Client: The surface the binder covers is on DNA-binding protein HU-beta, a bacterial protein that binds and bends DNA. It is mostly strands and loops, edged by lysines from a helix. The binder is a 93-residue minibinder built from helices.
Target sequence: MNKSELIEAIANGSGVTKADASRVLDTFMTTVTDALRSGDQVVLPGFGSFSTGNRSARTGRNPQTGETIEIKASRVAKFKAGKSLKEAVQEA
Starting binder: SLEDRIIPALDDARDDLRTIRFFGKVVQRSSGRERKAVADDLQALIDDFRKENMPALKRLARLTRDPEAKRALQDEIREARRALRRAEAIIAQ

Structure prediction before any mutation:
């Protein structure tokens, strides 16, 4: 399922136009992006949460060459599935 | 190797505790059906931490020969216990 197919499913399921569903979906993505950029989290009870994770700088070894490599600190976006979503996936 | 797992395990635990603390704040601001739903998700996060993160940190702390790494792991275990107990107390309110 791609973005266009998701928009159509949302429009059909909620009784709104595809244009409205598209605008709501785009606003959802920018709102979540902005929240994570500011250090906030987004919680959708039962479904899941969006957050950032931190990856500390460290030294490792390239397993192919044996040479020391530097792994830079970084931030990652994360999704953690909620209880209801986890259970729904198991019922398949 | 063992040493290659320590920093990622600490990073994962710190991320997960940050989320657990955030859910605690959301529970405190919620009422009725919404509070119950968020509290259920928080309890699931606590249970996952006890099942996955906590045993991993304890195993690494036991096996590592690096005193600095051992101290960092032990400190994280202590902080995690405090955070989990606080989160459970919030649910019980």
What does that surface offer, and how does the starting design meet it?

Consultant: It offers positive charge from the target's R55, R58, K78, K80, K83 and K86, polar ground around S49 to N54 and S56, and a small greasy patch at V43 and P45. In the starting model, helix 1 of the binder lays D11, D12 and D15 along the R55 side, with I7 and P8 against R58 and F22 and F23 reaching V43. Helix 2 sets V38 against P45, L45 against K80, D41 near G46 and K83, and D48 opposite K86. Every rise, fall or lack of change discussed here is a computed estimate, as are the structures; nothing is measured, and whether any of these designs really binds is unknown.

Client: The first step makes two substitutions in helix 1, I7A and D11N. What happens?

Consultant: Predicted affinity decreases sharply, so the starting design remains the incumbent. I7 had rested on the target's R58, while D11 lay against R55 and S56 and hydrogen-bonded to S56 through both its backbone and its side chain. With both changes the model finds no placement it trusts, so the new contacts can't be read. Asparagine stays polar but gives up the negative charge beside an arginine, which may be part of the trouble; the pair doesn't separate the two effects.

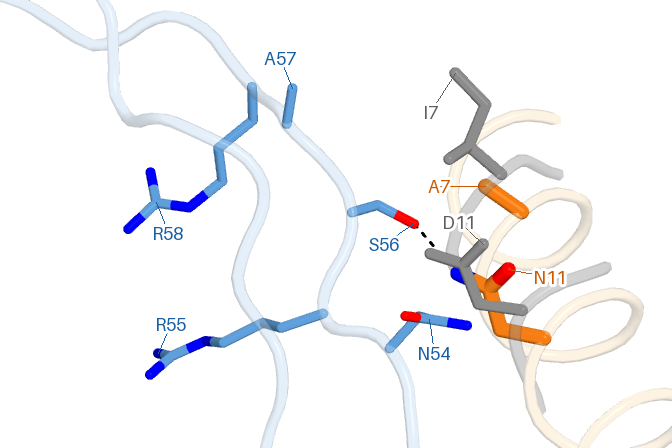
Close-up of I7A and D11N near the target's N54, R55, S56, A57 and R58, with the old side chains in gray, the new ones in orange and the target's residues in blue. These views use one predicted model apiece and draw its polar contacts as dashes; the discussion ignores those that don't recur across predictions.

Client: The next step changes D11 differently, D11T, and adds L45Y in helix 2. Does that fare any differently?

Consultant: The predicted affinity again decreases by a large margin, and the incumbent stands. D11 loses the same R55 and S56 contacts as a starting point, and L45 had lain along the target's K80. Once more the modelled complex is too uncertain to show what replaces them. Threonine can hydrogen-bond but carries no charge, a plausible handicap here, though L45Y could be equally to blame.

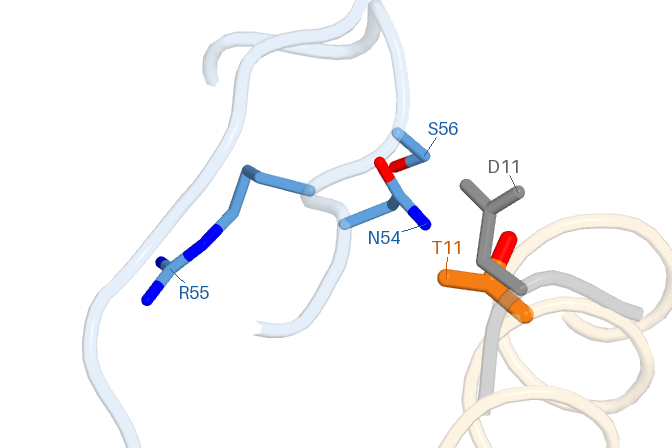
Close-up of D11T near the target's N54, R55 and S56.

Client: Now P8D and F23H, both in helix 1. What do they do together?

Consultant: Together they bring a large increase in predicted affinity, and both are carried forward in a new incumbent. P8 had only rested against the target's R58; D8 forms a salt bridge with it. F23 had touched V43 and S49, and H23 keeps only V43. Elsewhere, the binder's A37 now meets P45. The new opposite-charge pairing at R58 is a reasonable explanation, but the step can't show how much F23H contributes.

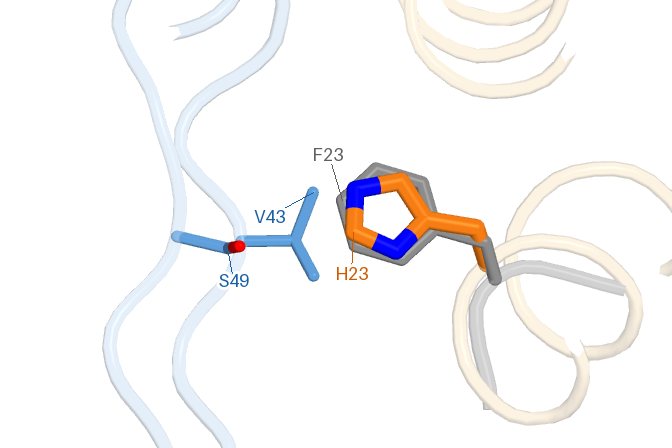
Close-up of F23H near the target's V43 and S49.

Client: From that incumbent, F22R is tried alone, near the end of helix 1. Is arginine useful there?

Consultant: No: predicted affinity decreases, and F22 is kept. The phenylalanine lies against the target's Q41 and V43. Arginine still touches Q41, gains a salt bridge with the target's D40 and hydrogen-bonds to the backbone of G39, but leaves V43. The binder's own D40 also comes to rest on K83. The likely lesson is that the new polar contacts don't make up for the lost greasy one.

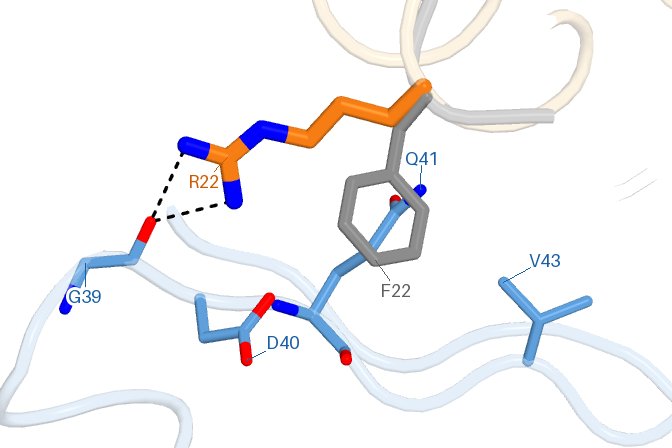
Close-up of F22R near the target's G39, D40, Q41 and V43.

Client: K36R is a single substitution in helix 2. Does it matter?

Consultant: Predicted affinity stays about the same, so the incumbent is unchanged. Neither lysine nor arginine holds a lasting contact with the target. The swap also preserves the positive charge, so a flat result is unsurprising.

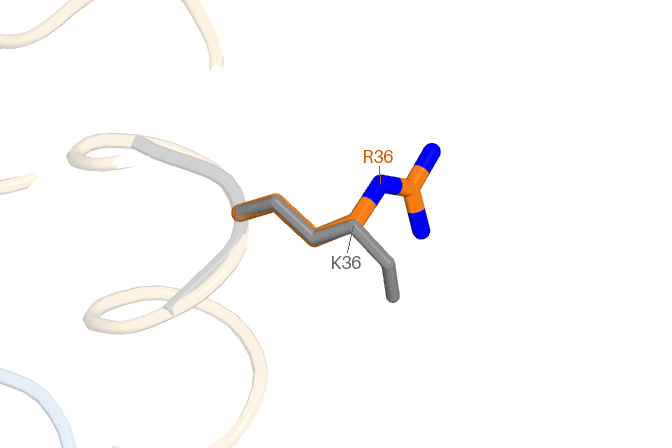
Close-up of K36R, with no target residue near enough to be drawn.

Client: Two tyrosines come next in helix 1, D4Y and D11Y. How do they do?

Consultant: They cause a steep decrease in predicted affinity, and neither is kept. D4 had only grazed the target's R58, and Y4 touches nothing steadily. Y11 still lies on R55 but loses S56 altogether, including the hydrogen bonds, and nearby I7 loses its contact with R58. Tyrosine is bulkier than aspartate and uncharged, which probably suits this spot poorly. The two changes remain entangled.

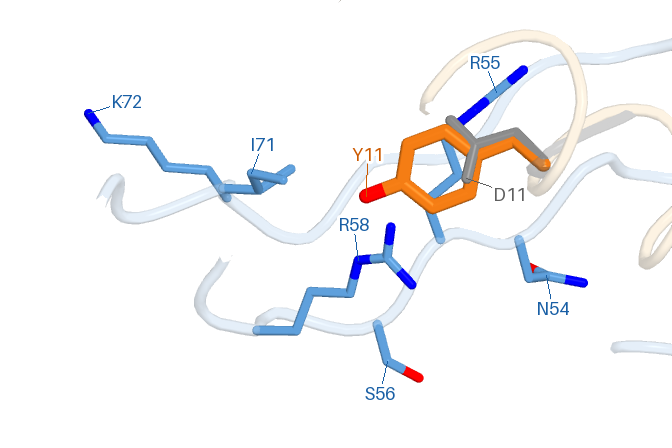
Close-up of D11Y near the target's N54, R55, S56, R58, I71 and K72, with the old binder laid onto the new pose.

Client: I7V is a smaller change than the earlier alanine, and it arrives with D15N. Both are in helix 1. What is the result?

Consultant: Predicted affinity decreases, though less drastically than in the step before, and the incumbent holds. V7 loses I7's hold on the target's R58 and merely brushes S56. N15 still lies against G53 and hydrogen-bonds to the backbone of N54, but D15's salt bridges with R55 and K78 are gone. Losing that charge is a likely cost, with the shorter side chain at position 7 a possible second one.

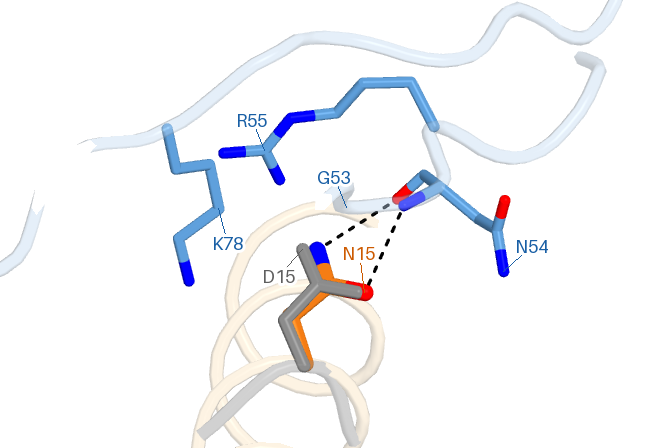
Close-up of D15N near the target's G53, N54, R55 and K78.

Client: The next step puts glutamine at the same place, D15Q, with D41Y in helix 2. What does the prediction say?

Consultant: It shows a large decrease in predicted affinity, leaving the incumbent in place. At stake are D15's contacts with G53, N54, R55 and K78, and D41's hydrogen bonds to K83 and the backbone of G46. The model can't place this variant reliably, so their fate is unclear. Both substitutions remove a negative charge from a surface rich in lysine and arginine, which fits the drop without assigning it to either one.

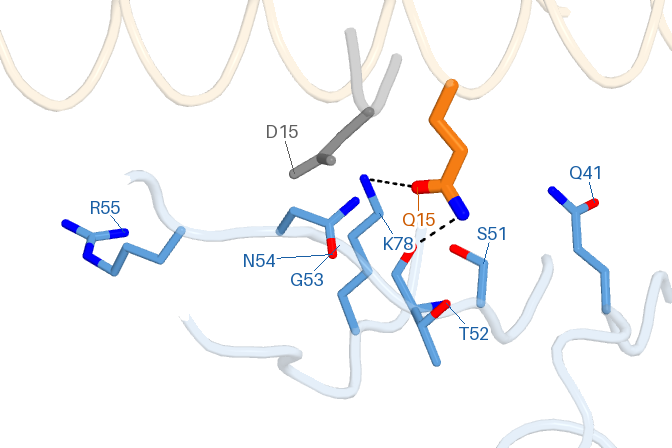
Close-up of D15Q near the target's Q41, S51, T52, G53, N54, R55 and K78.

Client: D4N and D16N, both in helix 1, also remove charge. Do they follow suit?

Consultant: Here predicted affinity is essentially unchanged, and the incumbent stays. N4 gains a hydrogen bond to the backbone of the target's T59, where D4 had only grazed R58. D16 gives up its salt bridge with K80 and N16 just skims K78, but the binder's D48 picks up a salt bridge with K80. Gains and losses may roughly cancel.

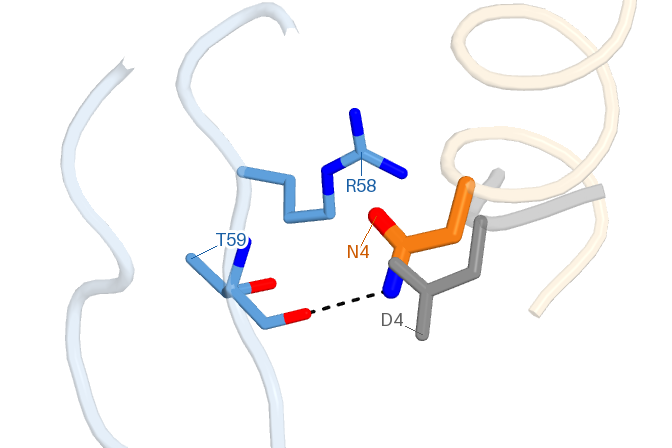
Close-up of D4N near the target's R58 and T59.

Client: F22L returns to position 22 with a greasy side chain, alongside A37G in helix 2. Does that work?

Consultant: Predicted affinity decreases heavily, so neither is carried forward. L22 still touches the target's Q41 but, like the arginine tried earlier, no longer V43. G37 has only a faint contact with P45 and G46, where A37 had sat firmly on P45. Both new side chains are smaller, and thinner cover over the greasy patch is a fair inference, with the blame shared.

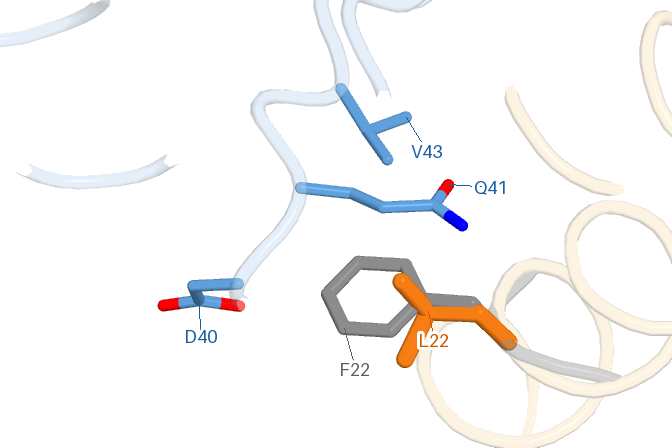
Close-up of F22L near the target's D40, Q41 and V43.

Client: T19V stands alone in the middle of helix 1. What changes?

Consultant: Predicted affinity increases, and V19 joins the incumbent. The contacts don't explain why: threonine and valine alike lightly touch the target's Q41, S49 and S51. The gain is plain, its cause open.

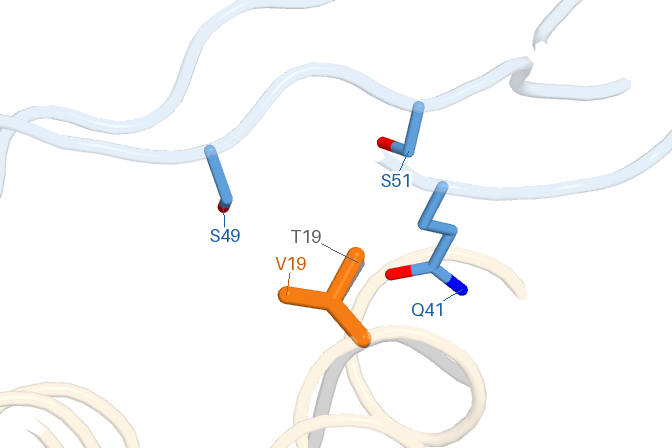
Close-up of T19V near the target's Q41, S49 and S51.

Client: With that in place, the next step combines I7G and H23Y, again in helix 1. How does it compare?

Consultant: It is far behind, with a large decrease in predicted affinity, and the incumbent keeps I7 and H23. Y23 does add contact: it stays on V43 and gains both touch and a hydrogen bond at S49. But G7 only skims R58, D11 no longer lies against S56, and A37 leaves P45. Glycine has no side chain to cover R58 and tends to loosen a helix, so I7G is a plausible culprit, though not an isolated one.

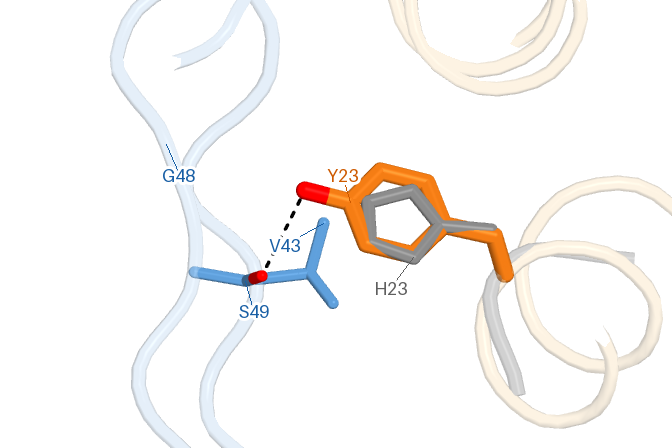
Close-up of H23Y near the target's V43, G48 and S49.

Client: D4N is now tested by itself. What does it do?

Consultant: It leaves predicted affinity about where it was, and D4 remains. The aspartate grazes the target's R58 and T59; the asparagine rests more firmly on R58 and hydrogen-bonds to the backbone of T59. That better contact may be offset by the loss of a negative charge near an arginine.

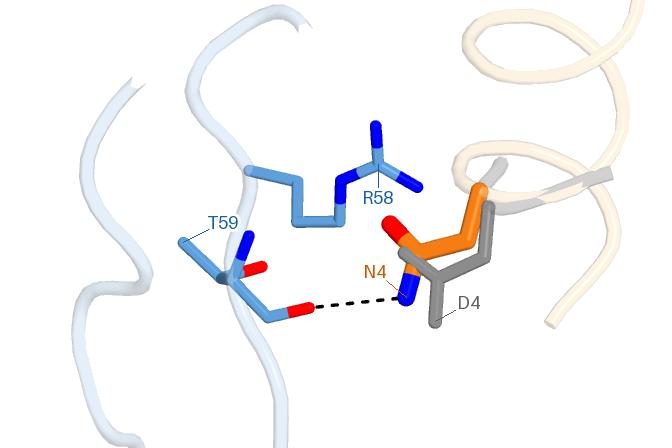
Close-up of D4N near the target's R58 and T59.

Client: D16N comes back, this time with V19T, which restores the original threonine. What is the outcome?

Consultant: Predicted affinity decreases, and the incumbent retains D16 and V19. D16 had salt bridges with the target's K78 and K80, while N16 only skims K78. Position 19 keeps the same light contacts either way. D48 gains a salt bridge with K80, and the binder's V26 reaches V43, yet neither rescues the design. The fall agrees with the earlier gain from T19V, but lost charge at position 16 could contribute too.

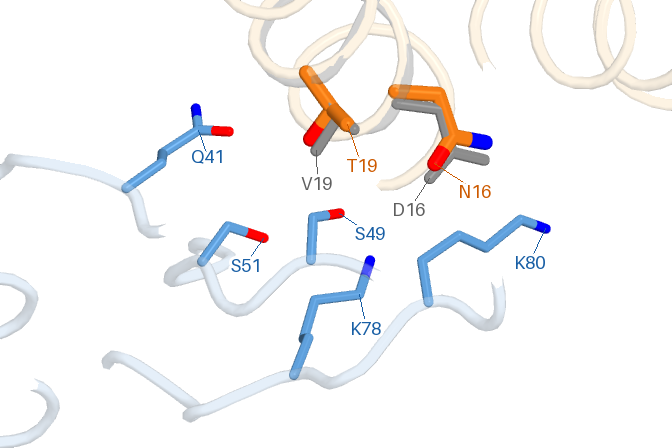
Close-up of D16N and V19T near the target's Q41, S49, S51, K78 and K80.

Client: Q74L moves to helix 3. Does it register?

Consultant: Predicted affinity is level with the incumbent, which therefore stays. Neither side chain has a lasting contact with the target, so there is little at the interface for this substitution to alter.

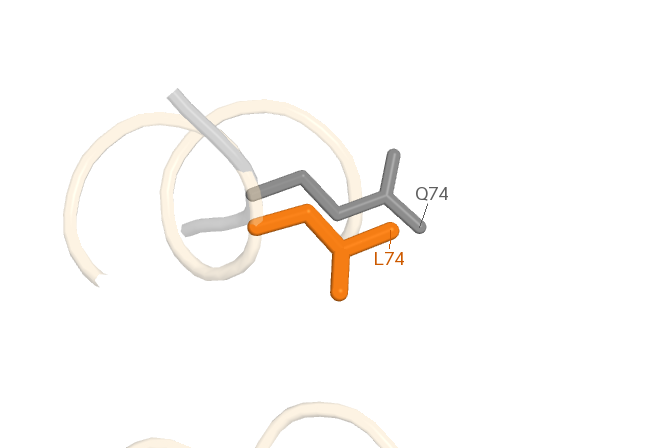
Close-up of Q74L, with no target residue near enough to be drawn.

Client: D15A and F22M revisit two helix 1 positions at once. What follows?

Consultant: A severe decrease in predicted affinity follows, and both original residues stay. A15 only grazes T52, G53 and K78, losing D15's salt bridges and its hydrogen bond to N54. M22 keeps Q41 but not V43. New contacts appear, with D11 on N54, V26 on V43 and R18 hydrogen-bonding to the backbone of T52, yet they don't compensate. Alanine can't supply the missing charge, a likely part of the loss.

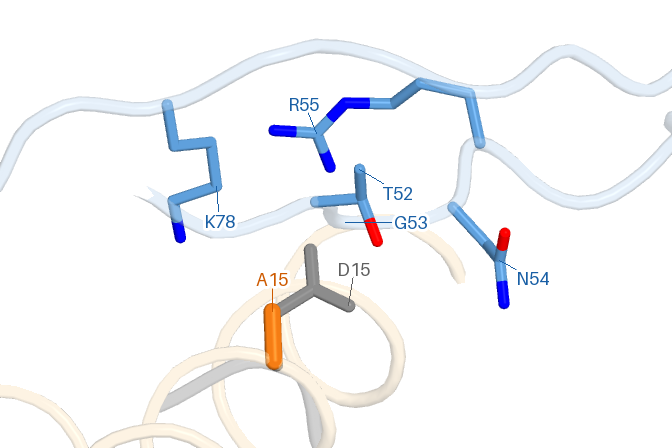
Close-up of D15A near the target's T52, G53, N54, R55 and K78.

Client: And D40E, in helix 2 of the binder?

Consultant: Predicted affinity holds steady, so D40 is kept. D40 lies against the target's K83, whereas E40 only brushes it, and V26 gains contact with V43. The negative charge is preserved, which may be why so little changes.

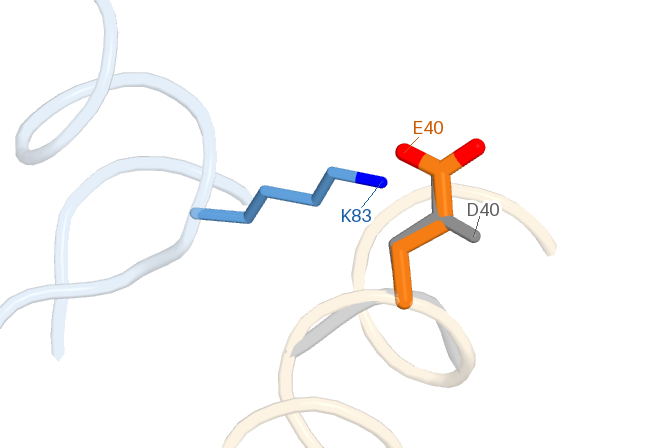
Close-up of D40E near the target's K83.

Client: Which design is the overall best, then?

Consultant: The incumbent after T19V, which is the starting design with P8D, F23H and T19V. Its predicted affinity is far above the start's, and its modelled interface is confident.
Final binder: SLEDRIIDALDDARDDLRVIRFHGKVVQRSSGRERKAVADDLQALIDDFRKENMPALKRLARLTRDPEAKRALQDEIREARRALRRAEAIIAQ

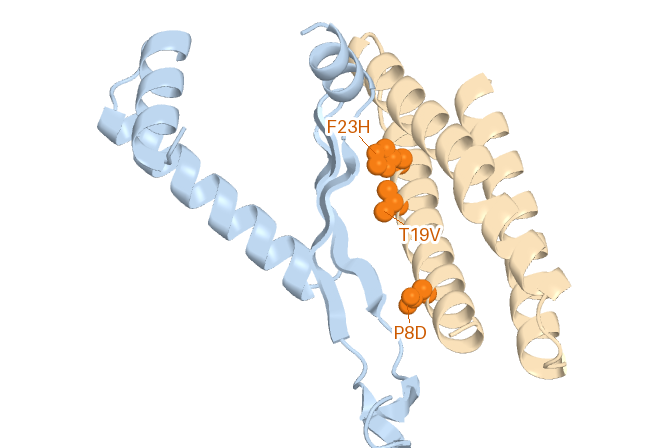
The whole final complex, with the target in pale blue, the binder in pale orange and the side chains that differ from the start as orange spheres.

Client: What does this target want from a binder?

Consultant: The predictions favor a row of negative charge on helix 1. D11 serves R55, S56 and R58, and D15 serves G53, N54, R55 and K78. Every replacement tried at either position lowers predicted affinity, including polar ones, though always alongside another substitution. D8 pairs with R58 and arrived with a large gain, shared with F23H. D16 reaches K78 and K80 but looks more forgiving: D16N is neutral in one pairing and part of a loss in another.

The greasy patch needs a large aromatic side chain at position 22. Only F22 holds both Q41 and V43; arginine alone loses affinity, and leucine and methionine appear in pairs that lose more. Isoleucine is favored at position 7, where alanine, valine and glycine all belong to losing pairs. Valine is favored at position 19, for reasons the contacts don't reveal.

On helix 2, A37 and V38 cover P45, D41 meets G46 and K83, and D48 faces K86. The evidence there is thinner, since A37G, D41Y and L45Y were tried only in pairs and V38 and D48 not at all. Positions 4, 36, 40 and 74 tolerate the single changes tried. What to avoid is stripping charge from D11 or D15, trimming I7 or F22, and trusting a new hydrogen bond or salt bridge to repay lost contact with V43.